Scientist: The target is a bacterial DUF488 domain-containing protein: MPTLYTIGYERRPLSELIRLLQEAKVDAVIDVRLRNTSQLAGYTKRDDLAFLLSAGFGIAYEHHPELAPTPEILDAYIEGQEWPRYSARFVALLRERLAENVGRDILARYEAACLLCHEAAPERCHRRLVAEHWAAQTPELVIVHL

The starting minibinder is: QNEKEELEYEIKQVIDMIIIILQVLDKNPGGEMSKEHRERFKKRIIELKEELAEMLKKREELQ

The two are predicted to dock like this:
């Protein structure tokens, strides 16, 4: 039964992030942030995260900005657009971009991939919508939010 | 205010990164990690310490 993990780093020390990834035996982190050098990300990892995970812990790292909302979709949500409208716009974007093809490729390459974004909770995070979009195409996929 | 809180968060993240890199280097004293990767981690610690020093100075100025 394949498992897809998700994780957020908000208010979470890097040591805890690494511990959770290792306990779950994650073999690849799939960064679904629009920008992995964002100031809001602080030091949670421009090129450092990719190098630390791969060279330091043997965990592959891939950045997939095509799995992130566009600036327009994200800005509308930040400015107060309600979650149902944001999620509908983002799911339409995933469909338009054929995001399930990215999912098929990633799930074939890794035994335990983990989607990464900022938000601590998955309920109002695009990473959950990506995971659910992929699970719709892979019915046996189990989603675990770390 | 928000600027001070954000700075404190960034300081903690930099310190945490330095500690993690030191732990990685300690667990891999030689042979297991390429010499290039080890040197890159060592260089990164130096850069992070310099960044931390700047953040600590800014924190003092915000008090």
């Amino acid at each position: 039964m394949p498992t897809l993990y998700t994780i957020g780093y908000e208010r979470r020390p890097l040591s805890e992030l690494i511990r959770l990834l290792q306990e779950a035996k994650v073999d690849a982190v799939i960064d679904v942030r629009l920008r992995n050098t964002s100031q809001l990300a602080g030091y949670t990892k421009r090129d450092d995260l990719a190098f630390l995970l791969s060279a330091g812990f043997g965990i592959a790292y891939e950045h997939h900005p095509e799995l992130a909302p566009t600036p327009e979709i994200l800005d509308a949500y930040i400015e107060g657009q309600e979650w149902p409208r944001y999620s509908a716009r983002f799911v339409a974007l995933l469909r338009e971009r054929l995001a399930e093809n990215v999912g098929r490729d990633i799930l074939a390459r890794y035994e335990a991939a983990c989607l990464l974004c900022h938000e601590a909770a998955p309920e109002r995070c695009h990473r959950r919508l990506v995971a659910e979009h992929w699970a719709a195409q892979t019915p046996e996929l189990v989603i675990v939010h770390l | 205010q928000n600027e001070k809180e954000e700075l404190e968060y960034e300081i903690k993240q930099v310190i945490d990164m330095i500690i993690i890199i030191l732990q990685v280097l300690d667990k891999n004293p030689g042979g297991e990690m390429s010499k290039e990767h080890r040197e890159r981690f060592k260089k990164r610690i130096i850069e992070l310490k310099e960044e931390l020093a700047e953040m600590l100075k800014k924190r003092e100025e915000l008090q």

Colleague: Every structure here, and every gain, loss or lack of change in binding, is computed rather than measured.

Scientist: If the binder carried Gln13 to Lys, Asp16 to Lys, Arg44 to Ser and Glu51 to Arg, would it bind more strongly?

Colleague: No, predicted binding weakens sharply, leaving no reliable pose. In the starting design, our reference, Asp16 hydrogen-bonds to the backbone of target Leu14 and Ser15, and Arg44 forms a salt bridge with target Asp48. Lysine cannot accept those hydrogen bonds and serine has no charge, though any of the four mutations could contribute.

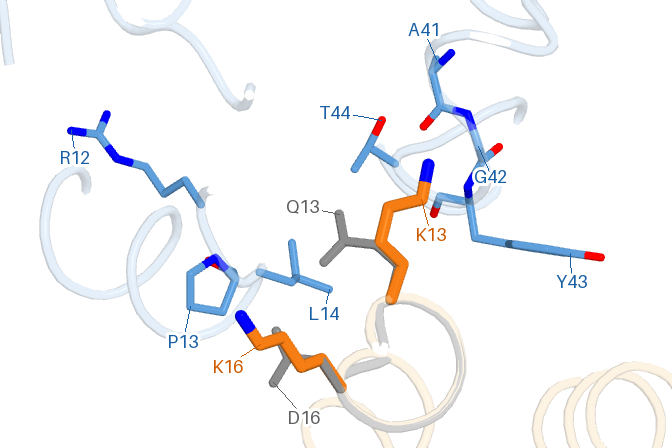
Asp16 to Lys and Gln13 to Lys, overlaid on the reference pose near target Arg12, Pro13, Leu14 and Tyr43, with old side chains gray, new ones orange and target residues blue. Here and below, any dashes link polar atoms that lie close in one sampled model; the description keeps to bonds found in a majority of the models.

Scientist: What verdict would you give Ile21 to Val with Phe41 to Tyr?

Colleague: Strongly unfavourable in the predictions, with no trustworthy pose. Binder Ile21 only grazes target Leu52, but Phe41 sits against target Phe51, Leu52, Ala55 and Gly56. That greasy patch may have no place for a hydroxyl.

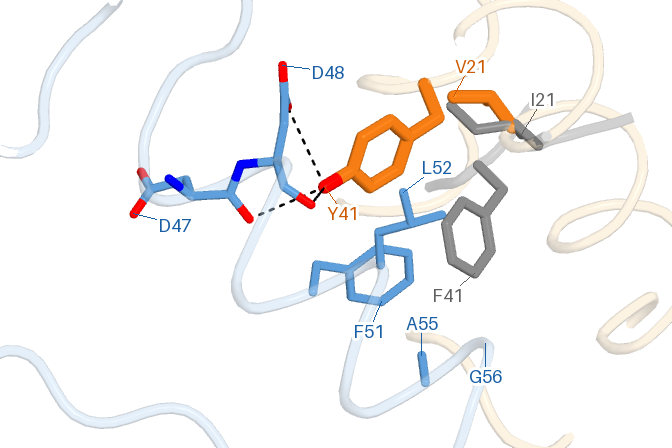
Phe41 to Tyr and Ile21 to Val near target Phe51, Leu52, Ala55 and Gly56.

Scientist: Good or bad for binding: Glu6 to Leu, Arg40 to Ala, Phe41 to Tyr and Glu51 to Asp?

Colleague: Very bad, as modelled, and the binder's placement is uncertain. Tyr41 recurs, while shortening Arg40 and Glu51 probably sacrifices their packing on target Phe51 and Tyr43, respectively.

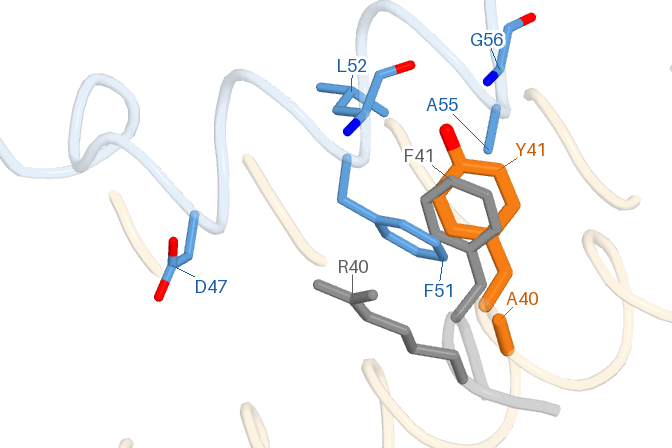
Phe41 to Tyr and Arg40 to Ala near target Phe51, Leu52 and Ala55.

Scientist: Would Gln13 to Leu with Val24 to Tyr strengthen binding?

Colleague: No, it is expected to fall steeply, with no dependable pose. Binder Gln13 makes only glancing contacts, whereas Val24 nestles against target Gly56 and Phe57. A large ring might not fit there, but this pair cannot establish that.

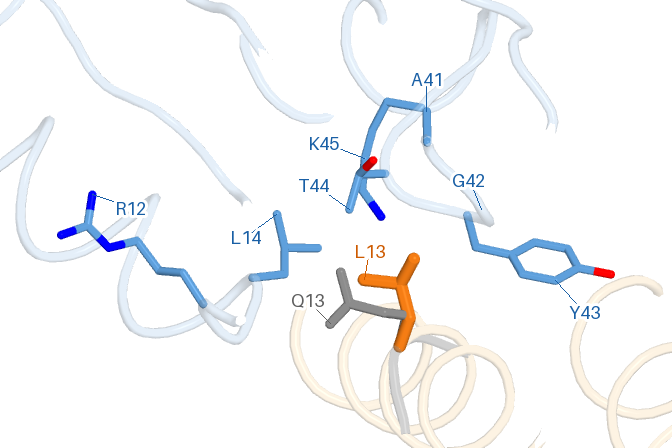
Gln13 to Leu, overlaid on the reference pose near target Arg12, Leu14 and Tyr43.

Scientist: What is your verdict on Met33 to Tyr with Met55 to Asp?

Colleague: Unfavourable; predicted binding goes down. Met33, in the binder's loop, brushes target Ala55 and Gly56, and Met55 rests on target Tyr43. Neither replacement holds a contact, and binder Phe41 loses target Gly56, so reduced packing may explain it.

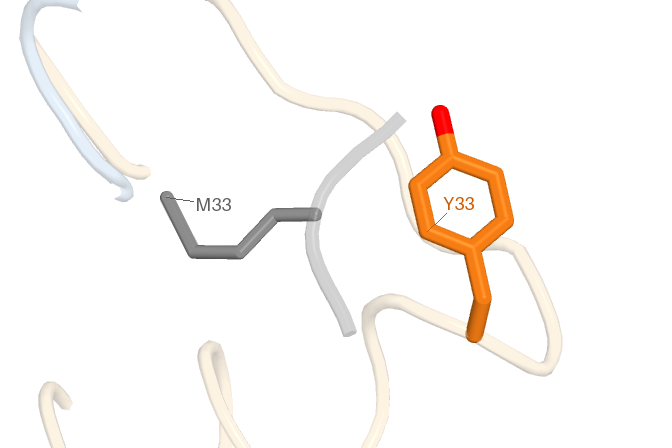
Met33 to Tyr, with the old binder overlaid on the new pose and no target residue near enough to draw.

Scientist: Good or bad: Val14 to Lys, Asp16 to Trp, Ile20 to Asn and Ile21 to Phe?

Colleague: Very bad by prediction, and no convincing pose emerges. Binder Val14 lies against target Tyr43, and Ile20 against target Leu14, Ser15, Leu52 and Phe57. Making both polar while removing Asp16's hydrogen-bonding group plausibly undermines the first helix's grip.

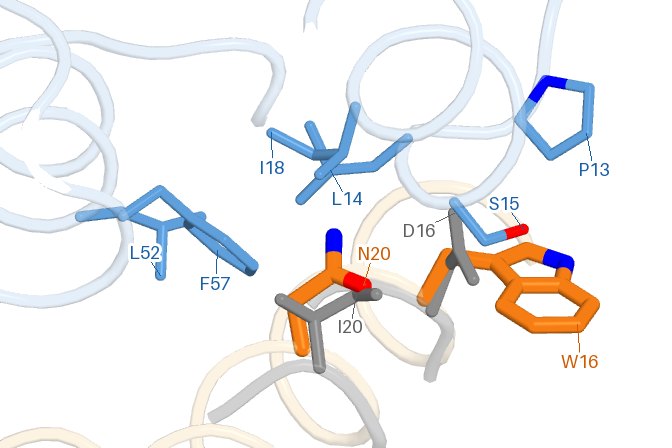
Asp16 to Trp and Ile20 to Asn, overlaid on the reference pose near target Leu14, Ser15, Leu52 and Phe57.

Scientist: With Tyr9 to Phe and Ile20 to Val, would binding get stronger?

Colleague: Yes, much stronger in the model, and this mutant becomes the reference. Binder Tyr9 hardly reaches target Arg11, but Phe9 packs against it, and binder Glu6 gains a salt bridge to that arginine. Val20 gives up target Leu52 while keeping Leu14, Ser15 and Phe57. The trimmed side chains may let the helix seat better, though the credit cannot be divided.

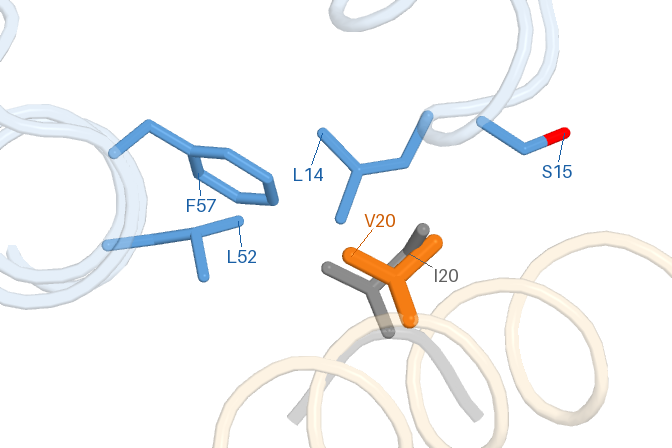
Ile20 to Val near target Leu14, Ser15, Leu52 and Phe57.

Scientist: How would you judge Phe9 to Asp with Arg40 to Tyr?

Colleague: Very unfavourable; computed binding plunges. Tyr40 keeps target Phe51 and adds a hydrogen bond to target Asp48. But Asp9 loses target Arg11 despite their opposite charges, Glu6's salt bridge disappears, and so does binder Gln13's hydrogen bond to the target Arg12 backbone. Packing against Arg11 may matter more here than matching its charge.

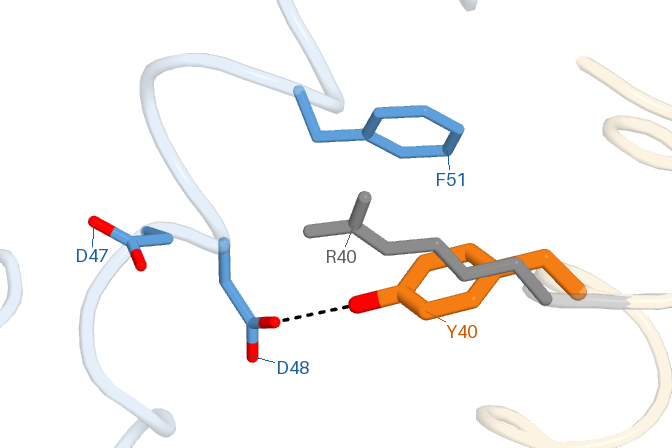
Arg40 to Tyr near target Asp47, Asp48 and Phe51.

Scientist: Is Asp16 to Ile with Arg40 to Tyr good or bad?

Colleague: Very bad, the predictions say, with no settled pose. Binder Asp16 now hydrogen-bonds to target Ser15's side chain as well as the backbone of Leu14 and Ser15. Isoleucine's side chain can do neither, although Tyr40 may share the blame.

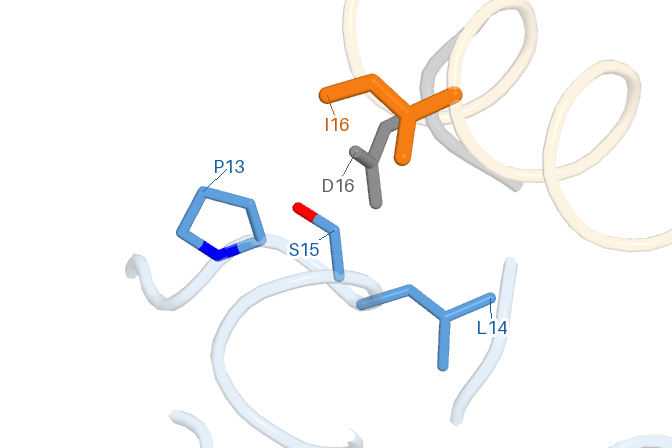
Asp16 to Ile near target Pro13, Leu14 and Ser15.

Scientist: Would Arg40 to Met with Arg44 to Asn tighten binding?

Colleague: No, it is predicted to weaken. Met40 still covers target Phe51, but Asn44 loses both packing and the salt bridge with target Asp48. Removing Arg44's close approach to the similarly charged target Lys45 apparently does not compensate.

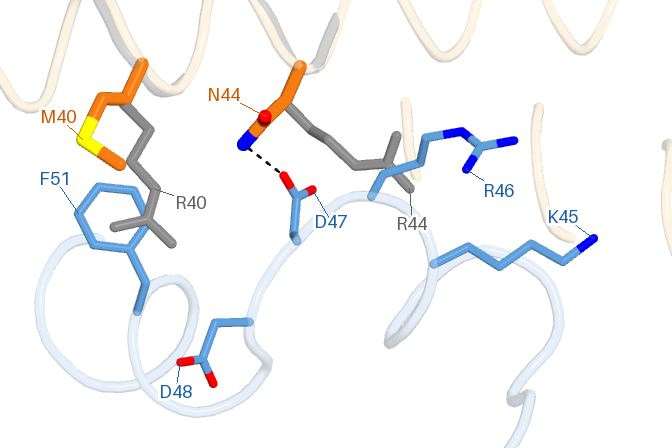
Arg44 to Asn and Arg40 to Met near target Lys45, Asp48 and Phe51.

Scientist: Your verdict on Asn28 to Gln with Arg44 to His?

Colleague: Neutral; modelled binding is about flat, so the reference stays. Binder position 28 has no lasting contact either way. His44 loses the salt bridge but still touches target Asp48 and avoids the like-charge contact with target Lys45. The bridge itself seems dispensable here.

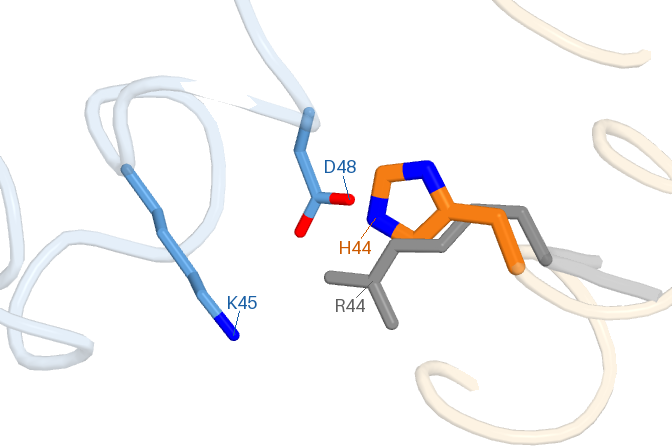
Arg44 to His near target Lys45 and Asp48.

Scientist: Good or bad: Met17 to Tyr with Ile45 to Val?

Colleague: Good, as predicted, and both enter the reference. Binder Met17 packs only on target Leu14, while the broader tyrosine also reaches Gly42 and Tyr43 in a target loop. Position 45 makes no steady contact before or after, so Tyr17 is the likelier cause.

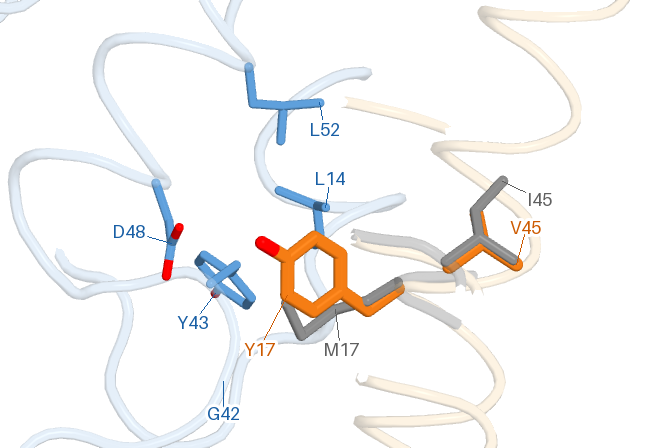
Met17 to Tyr and Ile45 to Val, with target Leu14, Gly42 and Tyr43.

Scientist: If it carried Phe9 to Met, Asp16 to Leu, Lys27 to Ala and Arg44 to Met, would binding improve?

Colleague: No, the computed binding is far weaker and the pose unreliable. Binder Lys27 scarcely meets the target. The other mutations remove the ring on target Arg11, the hydrogen-bond acceptor at target Leu14 and Ser15, and the charge facing target Asp48, and their costs cannot be separated.

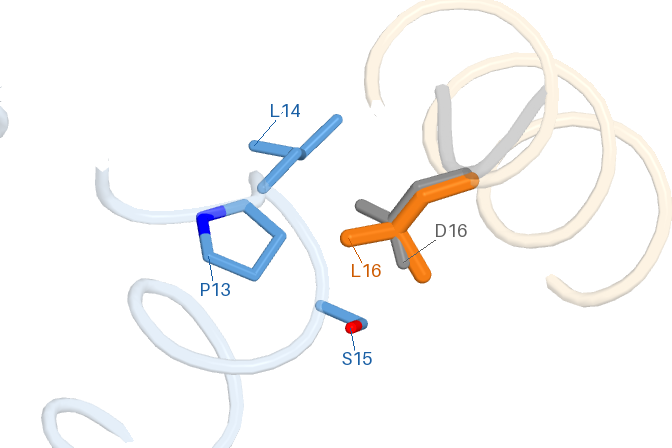
Asp16 to Leu, overlaid on the reference pose near target Pro13, Leu14 and Ser15.

Scientist: What about the verdict on Lys12 to Phe, Gln13 to Met, Val24 to Ile and Pro29 to Ser?

Colleague: Favourable; predicted binding rises, and all four join the reference. Phe12 reaches target Pro13, where lysine had no stable contact. Met13 trades a backbone hydrogen bond to target Arg12 for packing on it, and keeps Pro13. Ile24 retains target Gly56 and Phe57, Ser29 stays clear, and binder Tyr17 gains target Leu52. Wider nonpolar coverage is a plausible explanation.

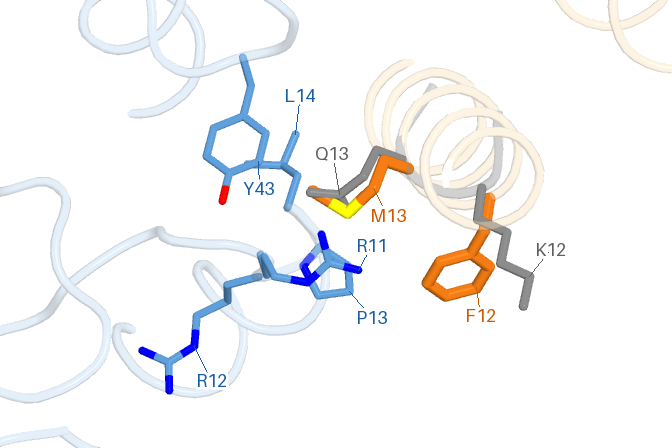
Gln13 to Met and Lys12 to Phe near target Arg11, Arg12 and Pro13.

Scientist: Good or bad: Met13 to Phe, Tyr17 to Glu, Ile24 to Phe and Arg40 to Tyr?

Colleague: Very bad in the model. Glu17 gains a backbone hydrogen bond to target Tyr43, but loses target Leu14 and Leu52 and puts negative charge beside target Asp48. Phe13 adds target Arg11, Phe24 shifts from target Phe57 toward Phe51, Leu52 and Ala55, and Tyr40 swaps target Phe51 for a hydrogen bond to Asp48. Binder Val20 also loses target Phe57, and His37 and Phe41 lose target Ala55, suggesting a disturbed fit.

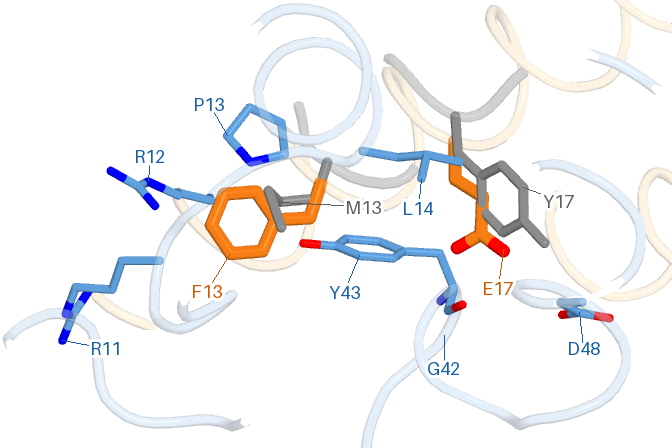
Tyr17 to Glu and Met13 to Phe near target Arg11, Leu14, Tyr43 and Asp48.

Scientist: Would Phe9 to Tyr with Asp16 to Glu make binding stronger?

Colleague: No, it is expected to be much weaker. Tyr9 still packs on target Arg11, but Glu16 keeps only the Ser15 backbone among its hydrogen-bond partners on the target. The extra carbon may misplace the carboxylate. New contacts from binder Met13 to target Tyr43 and binder Tyr17 to target Asp48 do not rescue it.

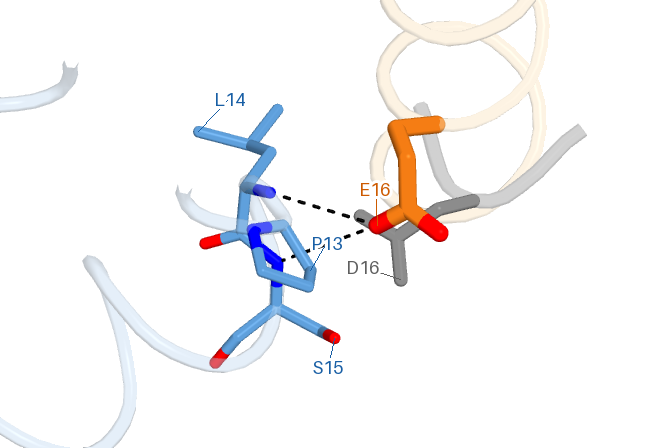
Asp16 to Glu near target Pro13, Leu14 and Ser15.

Scientist: How do you rate Phe41 to Asn with Arg44 to Lys?

Colleague: Strongly unfavourable by prediction, without a credible pose. Lysine preserves the charge facing target Asp48, so I suspect Asn41, which is small and polar where a ring covered target Phe51 and Leu52.

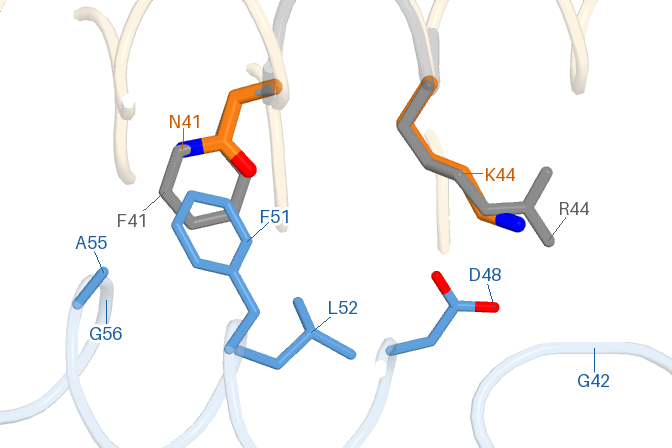
Phe41 to Asn and Arg44 to Lys, overlaid on the reference pose near target Asp48, Phe51 and Leu52.

Scientist: Is Asp16 to Glu with Tyr17 to Phe good or bad?

Colleague: Very bad, as computed. Glu16 bonds to target Ser15's side chain but loses the backbone hydrogen bonds. Phe17 keeps target Leu14 and Tyr43 but exchanges Gly42 and Leu52 for Asp48, on which binder Arg44 now packs too. Either mutation could be responsible, though both Glu16 mutants point toward side-chain length.

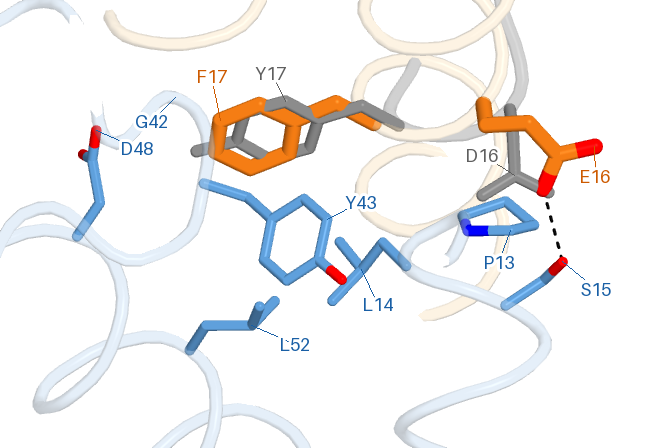
Tyr17 to Phe and Asp16 to Glu near target Leu14, Ser15, Tyr43 and Asp48.

Scientist: Would His37 to Asp with Met55 to Leu strengthen binding?

Colleague: No, predicted binding stays about the same, and neither is kept. Asp37 holds target Phe51 while losing Ala55, apparently at little cost. Binder position 55 no longer has a steady contact, with either side chain.

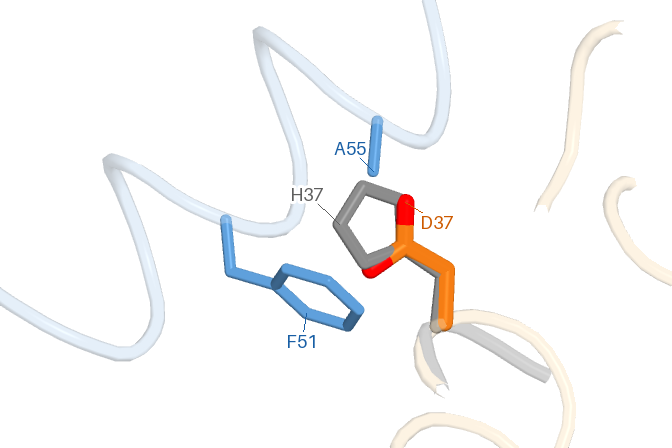
His37 to Asp near target Phe51 and Ala55.

Scientist: Which design is best overall?

Colleague: The one that adds Phe12, Met13, Ile24 and Ser29 to the earlier Phe9, Val20, Tyr17 and Val45. It is predicted to bind far better than the start, with a confidently modelled interface: QNEKEELEFEIFMVIDYIIVILQILDKNSGGEMSKEHRERFKKRVIELKEELAEMLKKREELQ

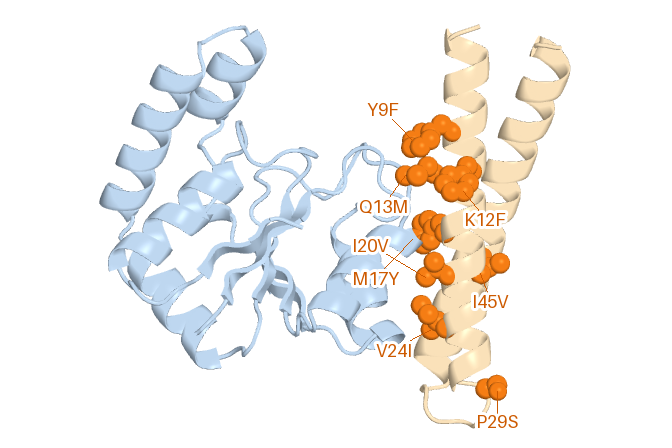
The final complex, with the target pale blue, the binder pale orange and side chains that differ from the start as orange spheres.

Scientist: What does this target want from a binder?

Colleague: The predictions favor broad nonpolar packing around a short polar anchor, though every mutant combines changes, so individual roles are inferred. That anchor is binder Asp16, hydrogen-bonded to target Leu14 and Ser15. Along the same helix, they favor Glu6 and Phe9 at target Arg11, Phe12 and Met13 over target Pro13, Tyr17 spanning target Leu14, Gly42, Tyr43 and Leu52, and modest branched side chains at 20 and 24 against target Phe57.

On the second helix, they favor Phe41 on the target's Phe51 to Gly56 patch, Arg40 against target Phe51, and arginine or histidine at 44 facing target Asp48. Position 37 looks more tolerant. They argue against replacing Asp16, even with glutamate, and against acids at 9 or 17, polar groups at 20 or 41, large rings at 24 and tyrosine at 40.